The target is a DUF306 domain-containing protein from Paracoccaceae.

Target sequence: MRRLLPLIVALLATPAMAEVPRLSPEGEWLASLVGPLDLTAEDGVVLRFTKGRIAGSAGCNRFFGGYSLMPGMSFDGIGTTRMACTGRRAEVEAAFLAALAQVNDWRLGEDDSLELLLDGDALLRAFPVAQ

Starting binder sequence: DKEIEEIAKVFNPDHVLRIRKRMIGGRTHFTVIMKSRADIMALTDEQMSRFYDLSDKYDADFDIVLPPNQ

Predicted complex (target, then binder):
Amino acid sequence: MRRLLPLIVALLATPAMAEVPRLSPEGEWLASLVGPLDLTAEDGVVLRFTKGRIAGSAGCNRFFGGYSLMPGMSFDGIGTTRMACTGRRAEVEAAFLAALAQVNDWRLGEDDSLELLLDGDALLRAFPVAQ
Amino acid sequence: DKEIEEIAKVFNPDHVLRIRKRMIGGRTHFTVIMKSRADIMALTDEQMSRFYDLSDKYDADFDIVLPPNQ
Repeated sequence: MRRLLPLIVALLATPAMAEVPRLSPEGEWLASLVGPLDLTAEDGVVLRFTKGRIAGSAGCNRFFGGYSLMPGMSFDGIGTTRMACTGRRAEVEAAFLAALAQVNDWRLGEDDSLELLLDGDALLRAFPVAQ
Repeated sequence: DKEIEEIAKVFNPDHVLRIRKRMIGGRTHFTVIMKSRADIMALTDEQMSRFYDLSDKYDADFDIVLPPNQ
């Protein structure tokens, strides 16, 4: 009976989720790539997907709106706060908002990344923010 | 103004400078002026969601900004 506990743990830890792909991008993600820009945590581009709502930071401004997964992925009603930024923050925000406007699909990478796609090309890549 | 009072309840009053209601192009427009960038960046998703829900309730345009010269 105690040897069944390791099998139960192994079943709970199995990549059964690998056979059933993640059904949604739900959660919090820190962007590492937006359009042509490689980002770091200092850029602070964060996306949170929660039950049809998306929110976070576009670098300069906070953003919010809706998303749909039927079909692929699309964003609607994206609004932002309206702080004025220049330089890197402005460049990052412009690239981010342009990417969201074009996205039509998504996938999870083998490296636990979330990729937001336009016709198969990644416009944004992000990694999970810890718990 | 009851609308402004309801909007103000979304935010920490220590972080808000003022809330303006204006008519722009035949639409009602509410602007929340926050005291600092840090205050805007600290807004929770719940505060943002409640603010968004009020935009729908009033069928109005909503903005969150800093004071001029920030």

All structures and changes in binding described here are predictions, not measurements.

## Trial 1

With Y to L at position 52 and I to M at position 64, the binder ranks far lower than the starting design. Y52, in its third helix, lies against target F64, while L52 also reaches target R53 and G65. In the binder's third strand, M64 keeps the contacts of I64, packing on target T81 and hydrogen bonding backbone to backbone with target R82. Elsewhere, binder R37 loses its hold on target G59 and its packing on R89. Neither mutation can be blamed individually.

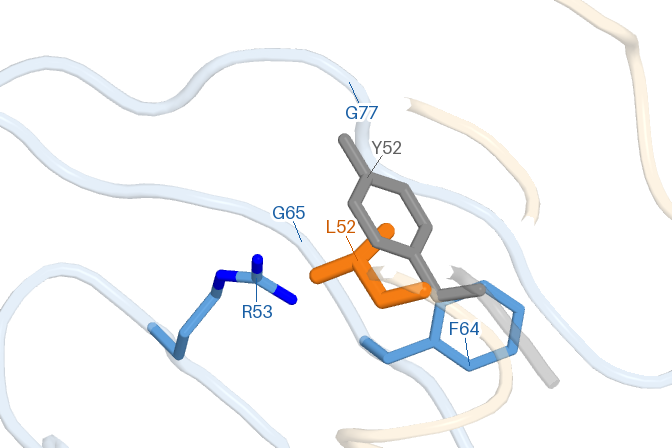
Y to L at position 52 near target R53, F64 and G65, with the old side chain gray, the new one orange and target residues blue. Only one of the repeated predictions is pictured each time, with dashes for its possible hydrogen bonds; the discussion ignores those that don't recur across predictions.

## Trial 2

Changing I to A at position 64 ranks far lower. No reliable complex is predicted. Alanine removes most of the side chain that meets target T81, and that bulk may help hold the strand against the backbone of target R82.

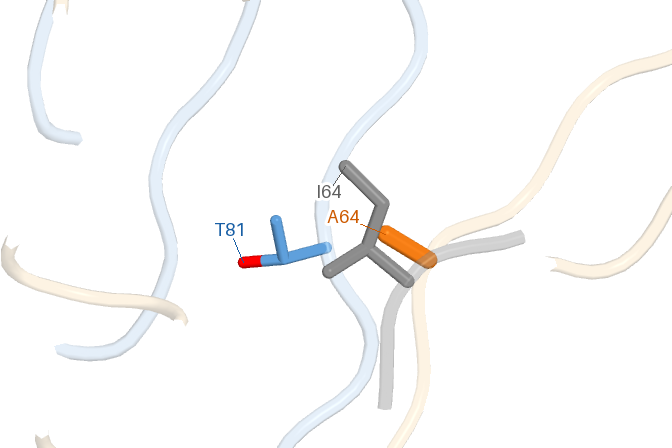
I to A at position 64, beside target T81.

## Trial 3

T to S at position 44 ranks higher and is carried forward in the best design so far. Both residues only graze target R62 from a binder loop, so the contacts do not explain the gain.

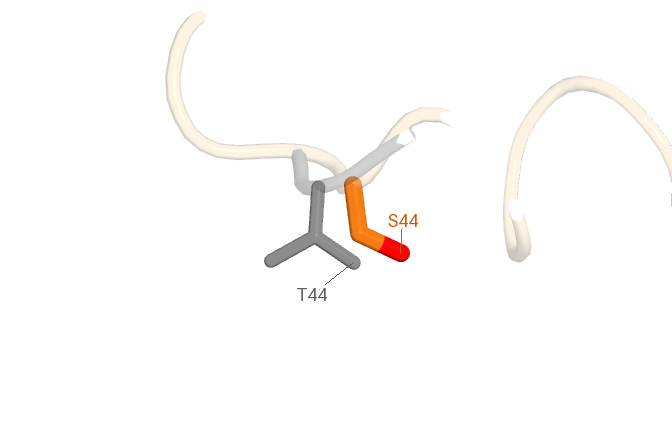
T to S at position 44, with no target residue near enough to draw.

## Trial 4

The mutation L to E at position 66 ranks far lower. Like leucine, glutamate touches target M83 from this loop, and it adds hydrogen bonds to the backbone of target R82 and A84. However, binder R37 trades its bonds to target G59 and C60 for one to A84. That shift, or the charge beside a nonpolar methionine, may outweigh the new bonds.

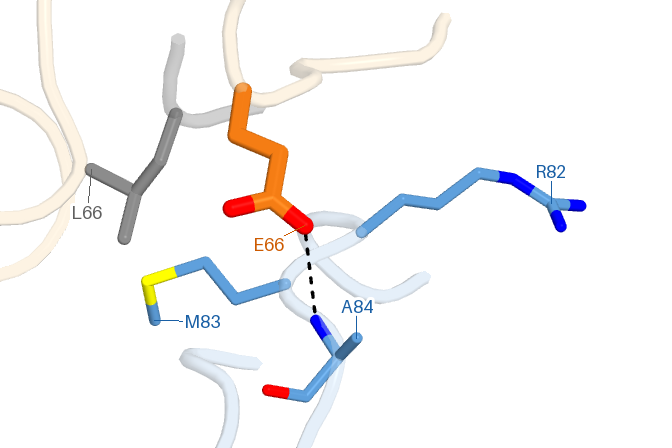
L to E at position 66, with target R82, M83 and A84.

## Trial 5

After D to E at position 63, the design ranks lower. D63, in the binder's third strand, rests against target R82 and forms a salt bridge with it. The longer glutamate has the same charge but hardly reaches R82, and the loss of close contact may be the cost.

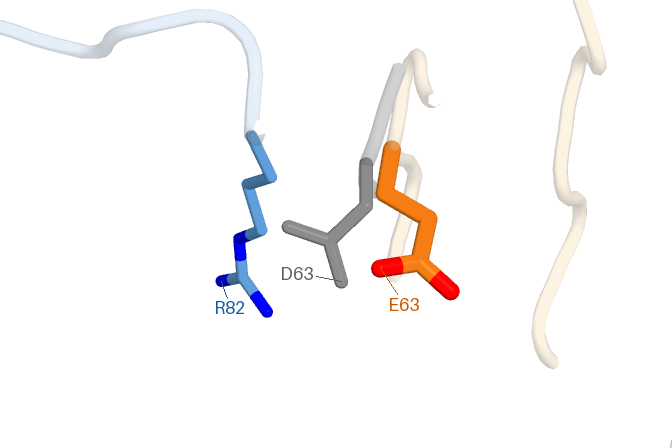
D to E at position 63, beside target R82.

## Trial 6

M to E at position 41 ranks far lower. The model no longer places the binder with confidence. M41, in the second helix, lies against target R62 and M83 and hydrogen bonds to R62 through its backbone. Although glutamate could pair with arginine, this spot appears to suit a nonpolar side chain.

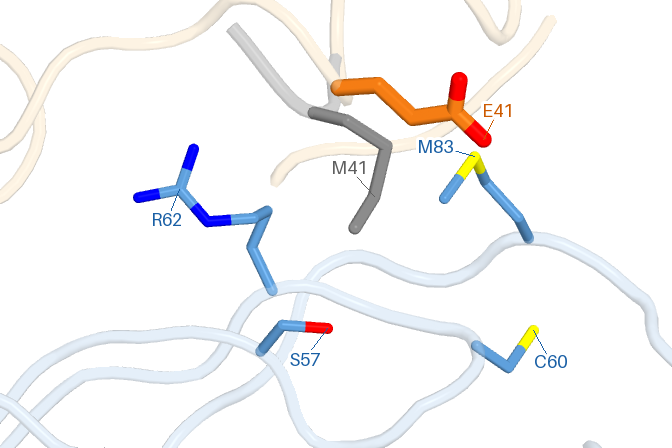
M to E at position 41, among target S57, C60, R62 and M83.

## Trial 7

Replacing R with L at position 37 ranks far lower. The binding mode becomes uncertain. From the binder's second helix, R37 hydrogen bonds to the backbone of target G59 and C60 and packs against C60, M83 and R89. Leucine offers a nonpolar surface, but its side chain cannot make those bonds.

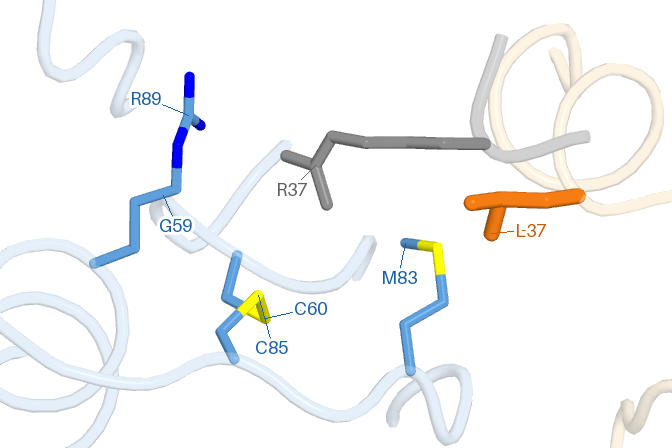
R to L at position 37, with target G59, C60, M83 and R89.

## Trial 8

R to E at position 37 also ranks far lower. No dependable pose emerges. Binder R37 sits near the like charge of target R89, so reversing its charge might seem helpful. Glutamate, however, cannot donate hydrogen bonds to backbone carbonyls, which probably matters more than the repulsion.

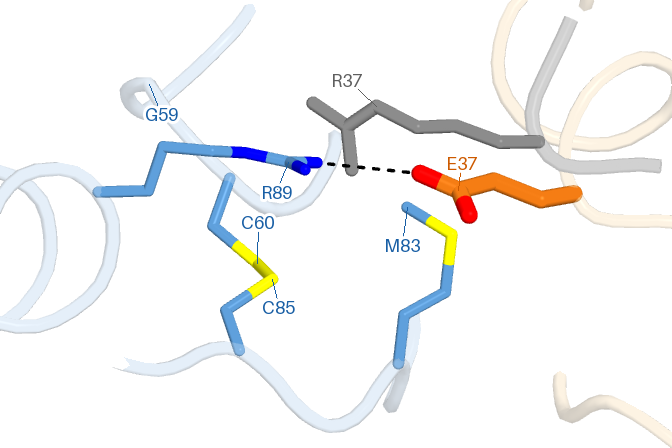
R to E at position 37, with target G59, C60, M83 and R89.

## Trial 9

With L to M at position 66, the design ranks far lower. Both side chains are nonpolar and touch target M83, so the contacts leave the drop unexplained. Leucine's branched shape may fit better than flexible methionine.

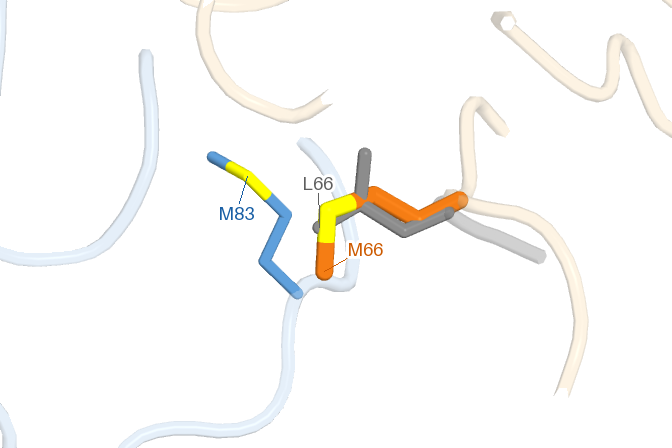
L to M at position 66, beside target M83.

## Trial 10

Changing D to E at position 45 ranks far lower. The predicted placement is unreliable. D45, in the binder's third helix, forms salt bridges with target R48 and R62 and sits against R48 and A55. An extra methylene may carry the carboxylate out of position between the arginines.

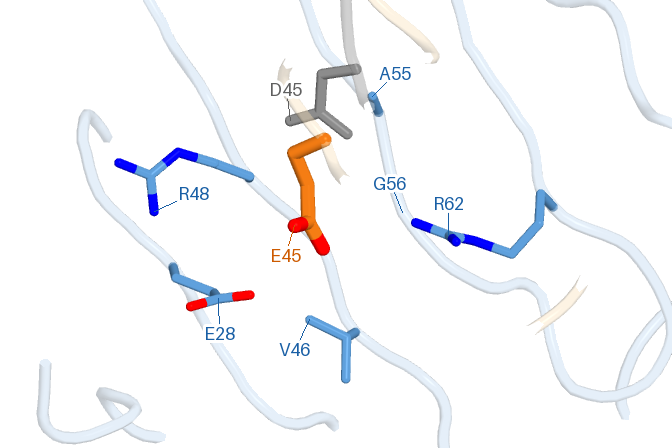
D to E at position 45, with target R48, A55 and R62.

## Trial 11

L to V at position 66 ranks lower. Valine still meets target M83, and the drop is milder than with glutamate or methionine. It may preserve part of leucine's branched fit while lacking its reach.

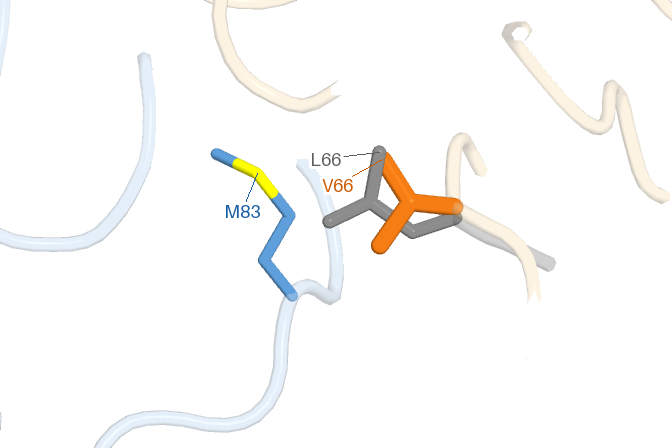
L to V at position 66, beside target M83.

## Trial 12

The mutation R to A at position 37 ranks far lower. The model finds no convincing arrangement of the two proteins. Alanine can supply neither the bonds to target G59 and C60 nor arginine's long packing surface. With leucine and glutamate faring similarly, the site appears to need a long hydrogen bond donor.

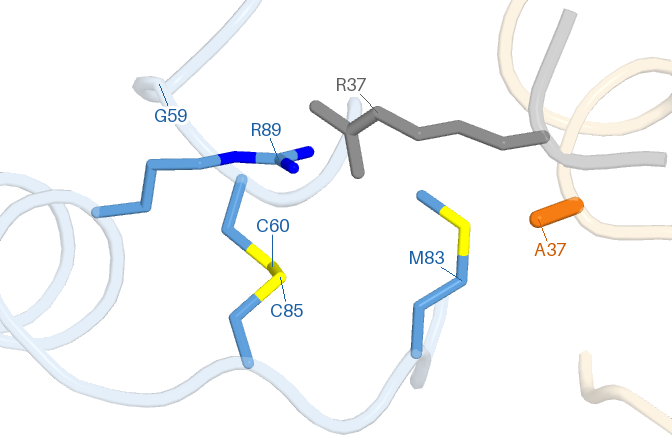
R to A at position 37, with target G59, C60, M83 and R89.

## Trial 13

After D to N at position 45, the design ranks far lower. Asparagine stays against target R48 and A55, but the salt bridges give way to a hydrogen bond with target R62. Binder R37 loses its bond to target G59 and its packing on R89, and binder M48 leaves target T81, while binder Y52 gains contact with target G65. Together with the glutamate result, this suggests that both aspartate's charge and its length matter.

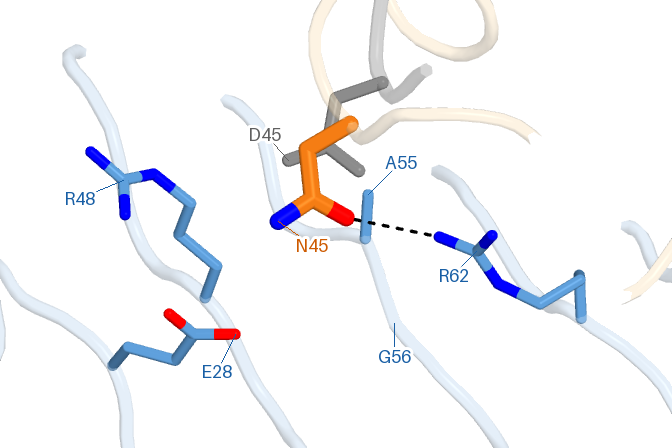
D to N at position 45, with target R48, A55 and R62.

## Trial 14

L to A at position 66 ranks far lower. Contact with target M83 persists, as in every variant here, so its mere presence does not explain the ranking. Alanine probably covers too little of the methionine.

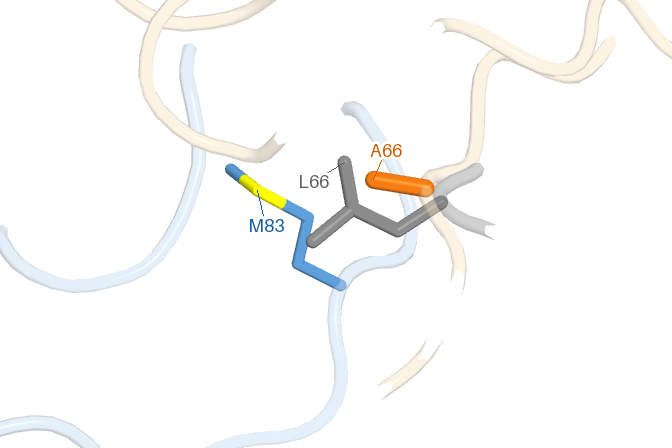
L to A at position 66, beside target M83.

## Trial 15

With S to F at position 49, the design ranks higher and becomes the best so far, retaining S44. In the binder's third helix, serine touches target F64, whereas phenylalanine lies against target R53 and A55. The ring plausibly covers more of this strand surface, including the nonpolar stem of the arginine.

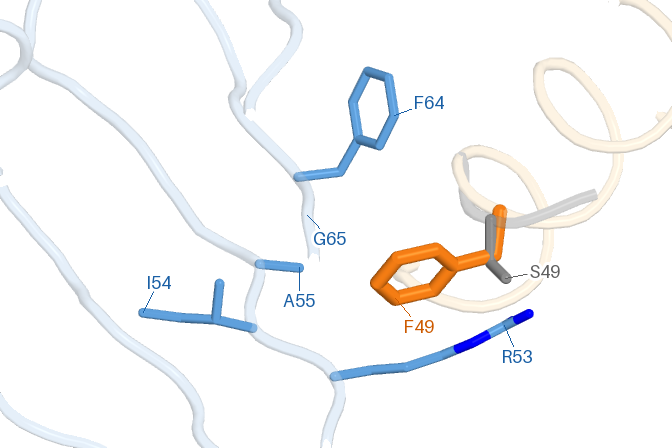
S to F at position 49, with target R53, A55 and F64.

## Trial 16

Combining Y to H at position 52 with D to N at position 63 leaves the rank about the same, and neither is kept. Histidine maintains contact with target F64. Asparagine remains against target R82, with a hydrogen bond replacing the salt bridge, and binder F49 gains contact with target I54. The charge at position 63 seems dispensable, although the mutations could offset each other.

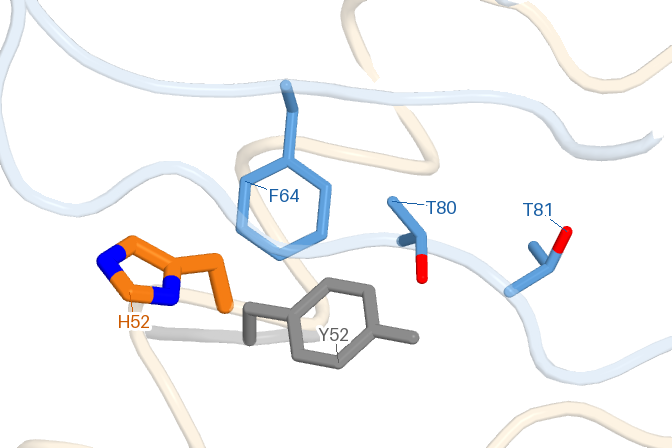
Y to H at position 52, with target F64, T80 and T81.

## Trial 17

Y to W at position 52 ranks about level with the best design so far and is not carried forward. Tryptophan meets target F64 as tyrosine does, suggesting that a larger ring fits but adds little.

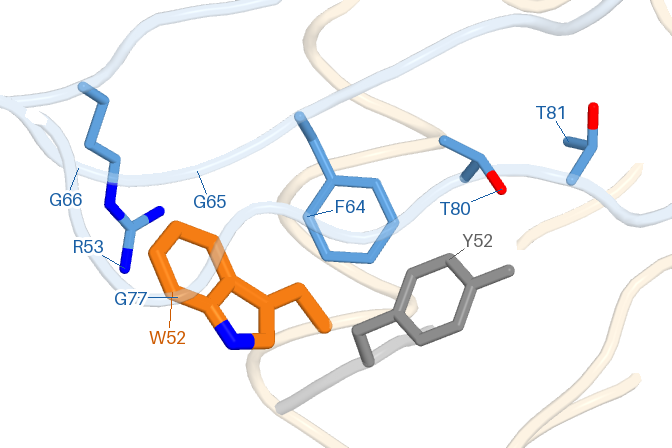
Y to W at position 52, with target R53, F64, G65 and T81.

## Trial 18

Changing I to K at position 40 ranks far lower. The binder has no well-defined position on the target. I40, in the second helix, nestles against target T81 and M83. Lysine would put a positive charge on this largely nonpolar patch, near target R62 and R82, which is probably unfavorable.

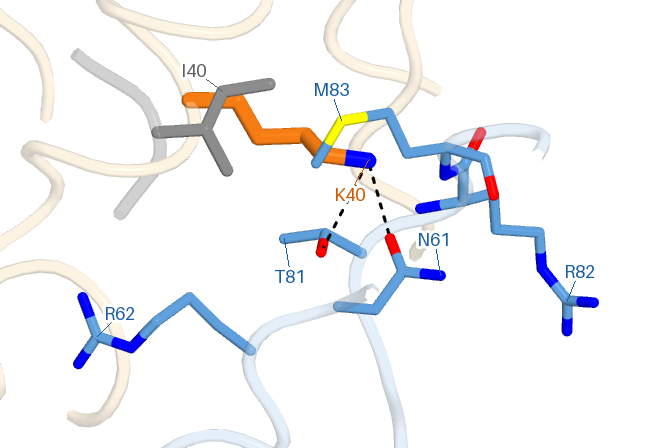
I to K at position 40, with target R62, T81, R82 and M83.

## Trial 19

Together, F to M at position 62 and D to I at position 63 rank higher, and both are kept. Neither residue at binder position 62 makes steady contact with the target. I63 gives up the salt bridge with target R82 but still packs against it, now joined by binder V65. Nonpolar contact along the arginine may help, as may isoleucine's preference for strands, but neither mutation is tested alone.

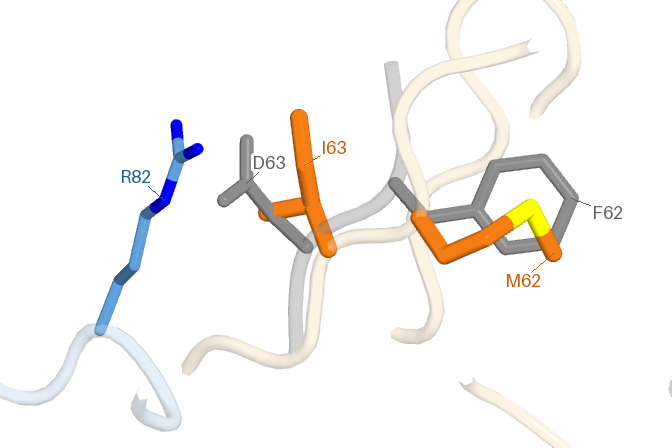
D to I at position 63 and F to M at position 62, with target R82.

## What the predictions favor

The best design overall comes from trial 19 and carries S44, F49, M62 and I63. It ranks far higher than the start, and its interface is predicted with confidence.

Final binder sequence: DKEIEEIAKVFNPDHVLRIRKRMIGGRTHFTVIMKSRADIMALSDEQMFRFYDLSDKYDADMIIVLPPNQ

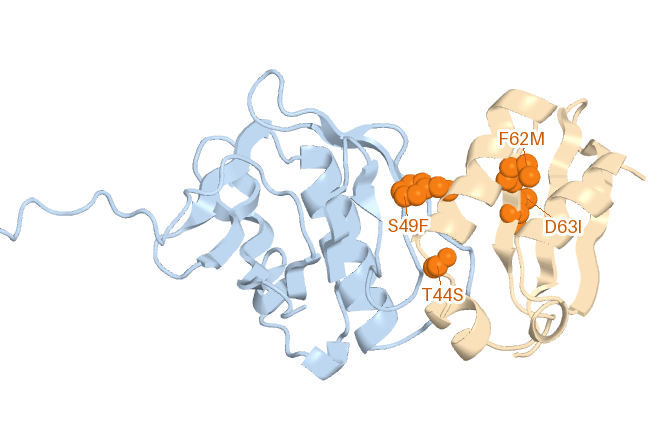
The final complex, with the target pale blue, the binder pale orange and side chains that differ from the start as orange spheres.

The predictions favor two precise polar anchors on the binder. Arginine at position 37 bonds to the backbone of target G59 and C60, despite nearby R89, and aspartate at position 45 pairs with target R48 and R62. The backbone of binder M41 and L43 also bonds to target R62, and binder D53 pairs with target R53, a contact no trial tests directly.

Around these anchors, the modelled interface favors closely fitted nonpolar side chains: binder I40, M41, I64 and L66 along target T81, R62 and M83. It also favors phenylalanine at position 49 over target R53, A55 and F64, and accepts either tyrosine or tryptophan at position 52. At position 63, staying close to target R82 appears more important than neutralizing it. S44 is preferred for reasons the contacts do not reveal.

The changes to avoid, according to the predictions, are replacing R37, lengthening or neutralizing D45, lengthening an aspartate at position 63, shrinking I64, reshaping L66, and placing glutamate at position 41 or lysine at position 40.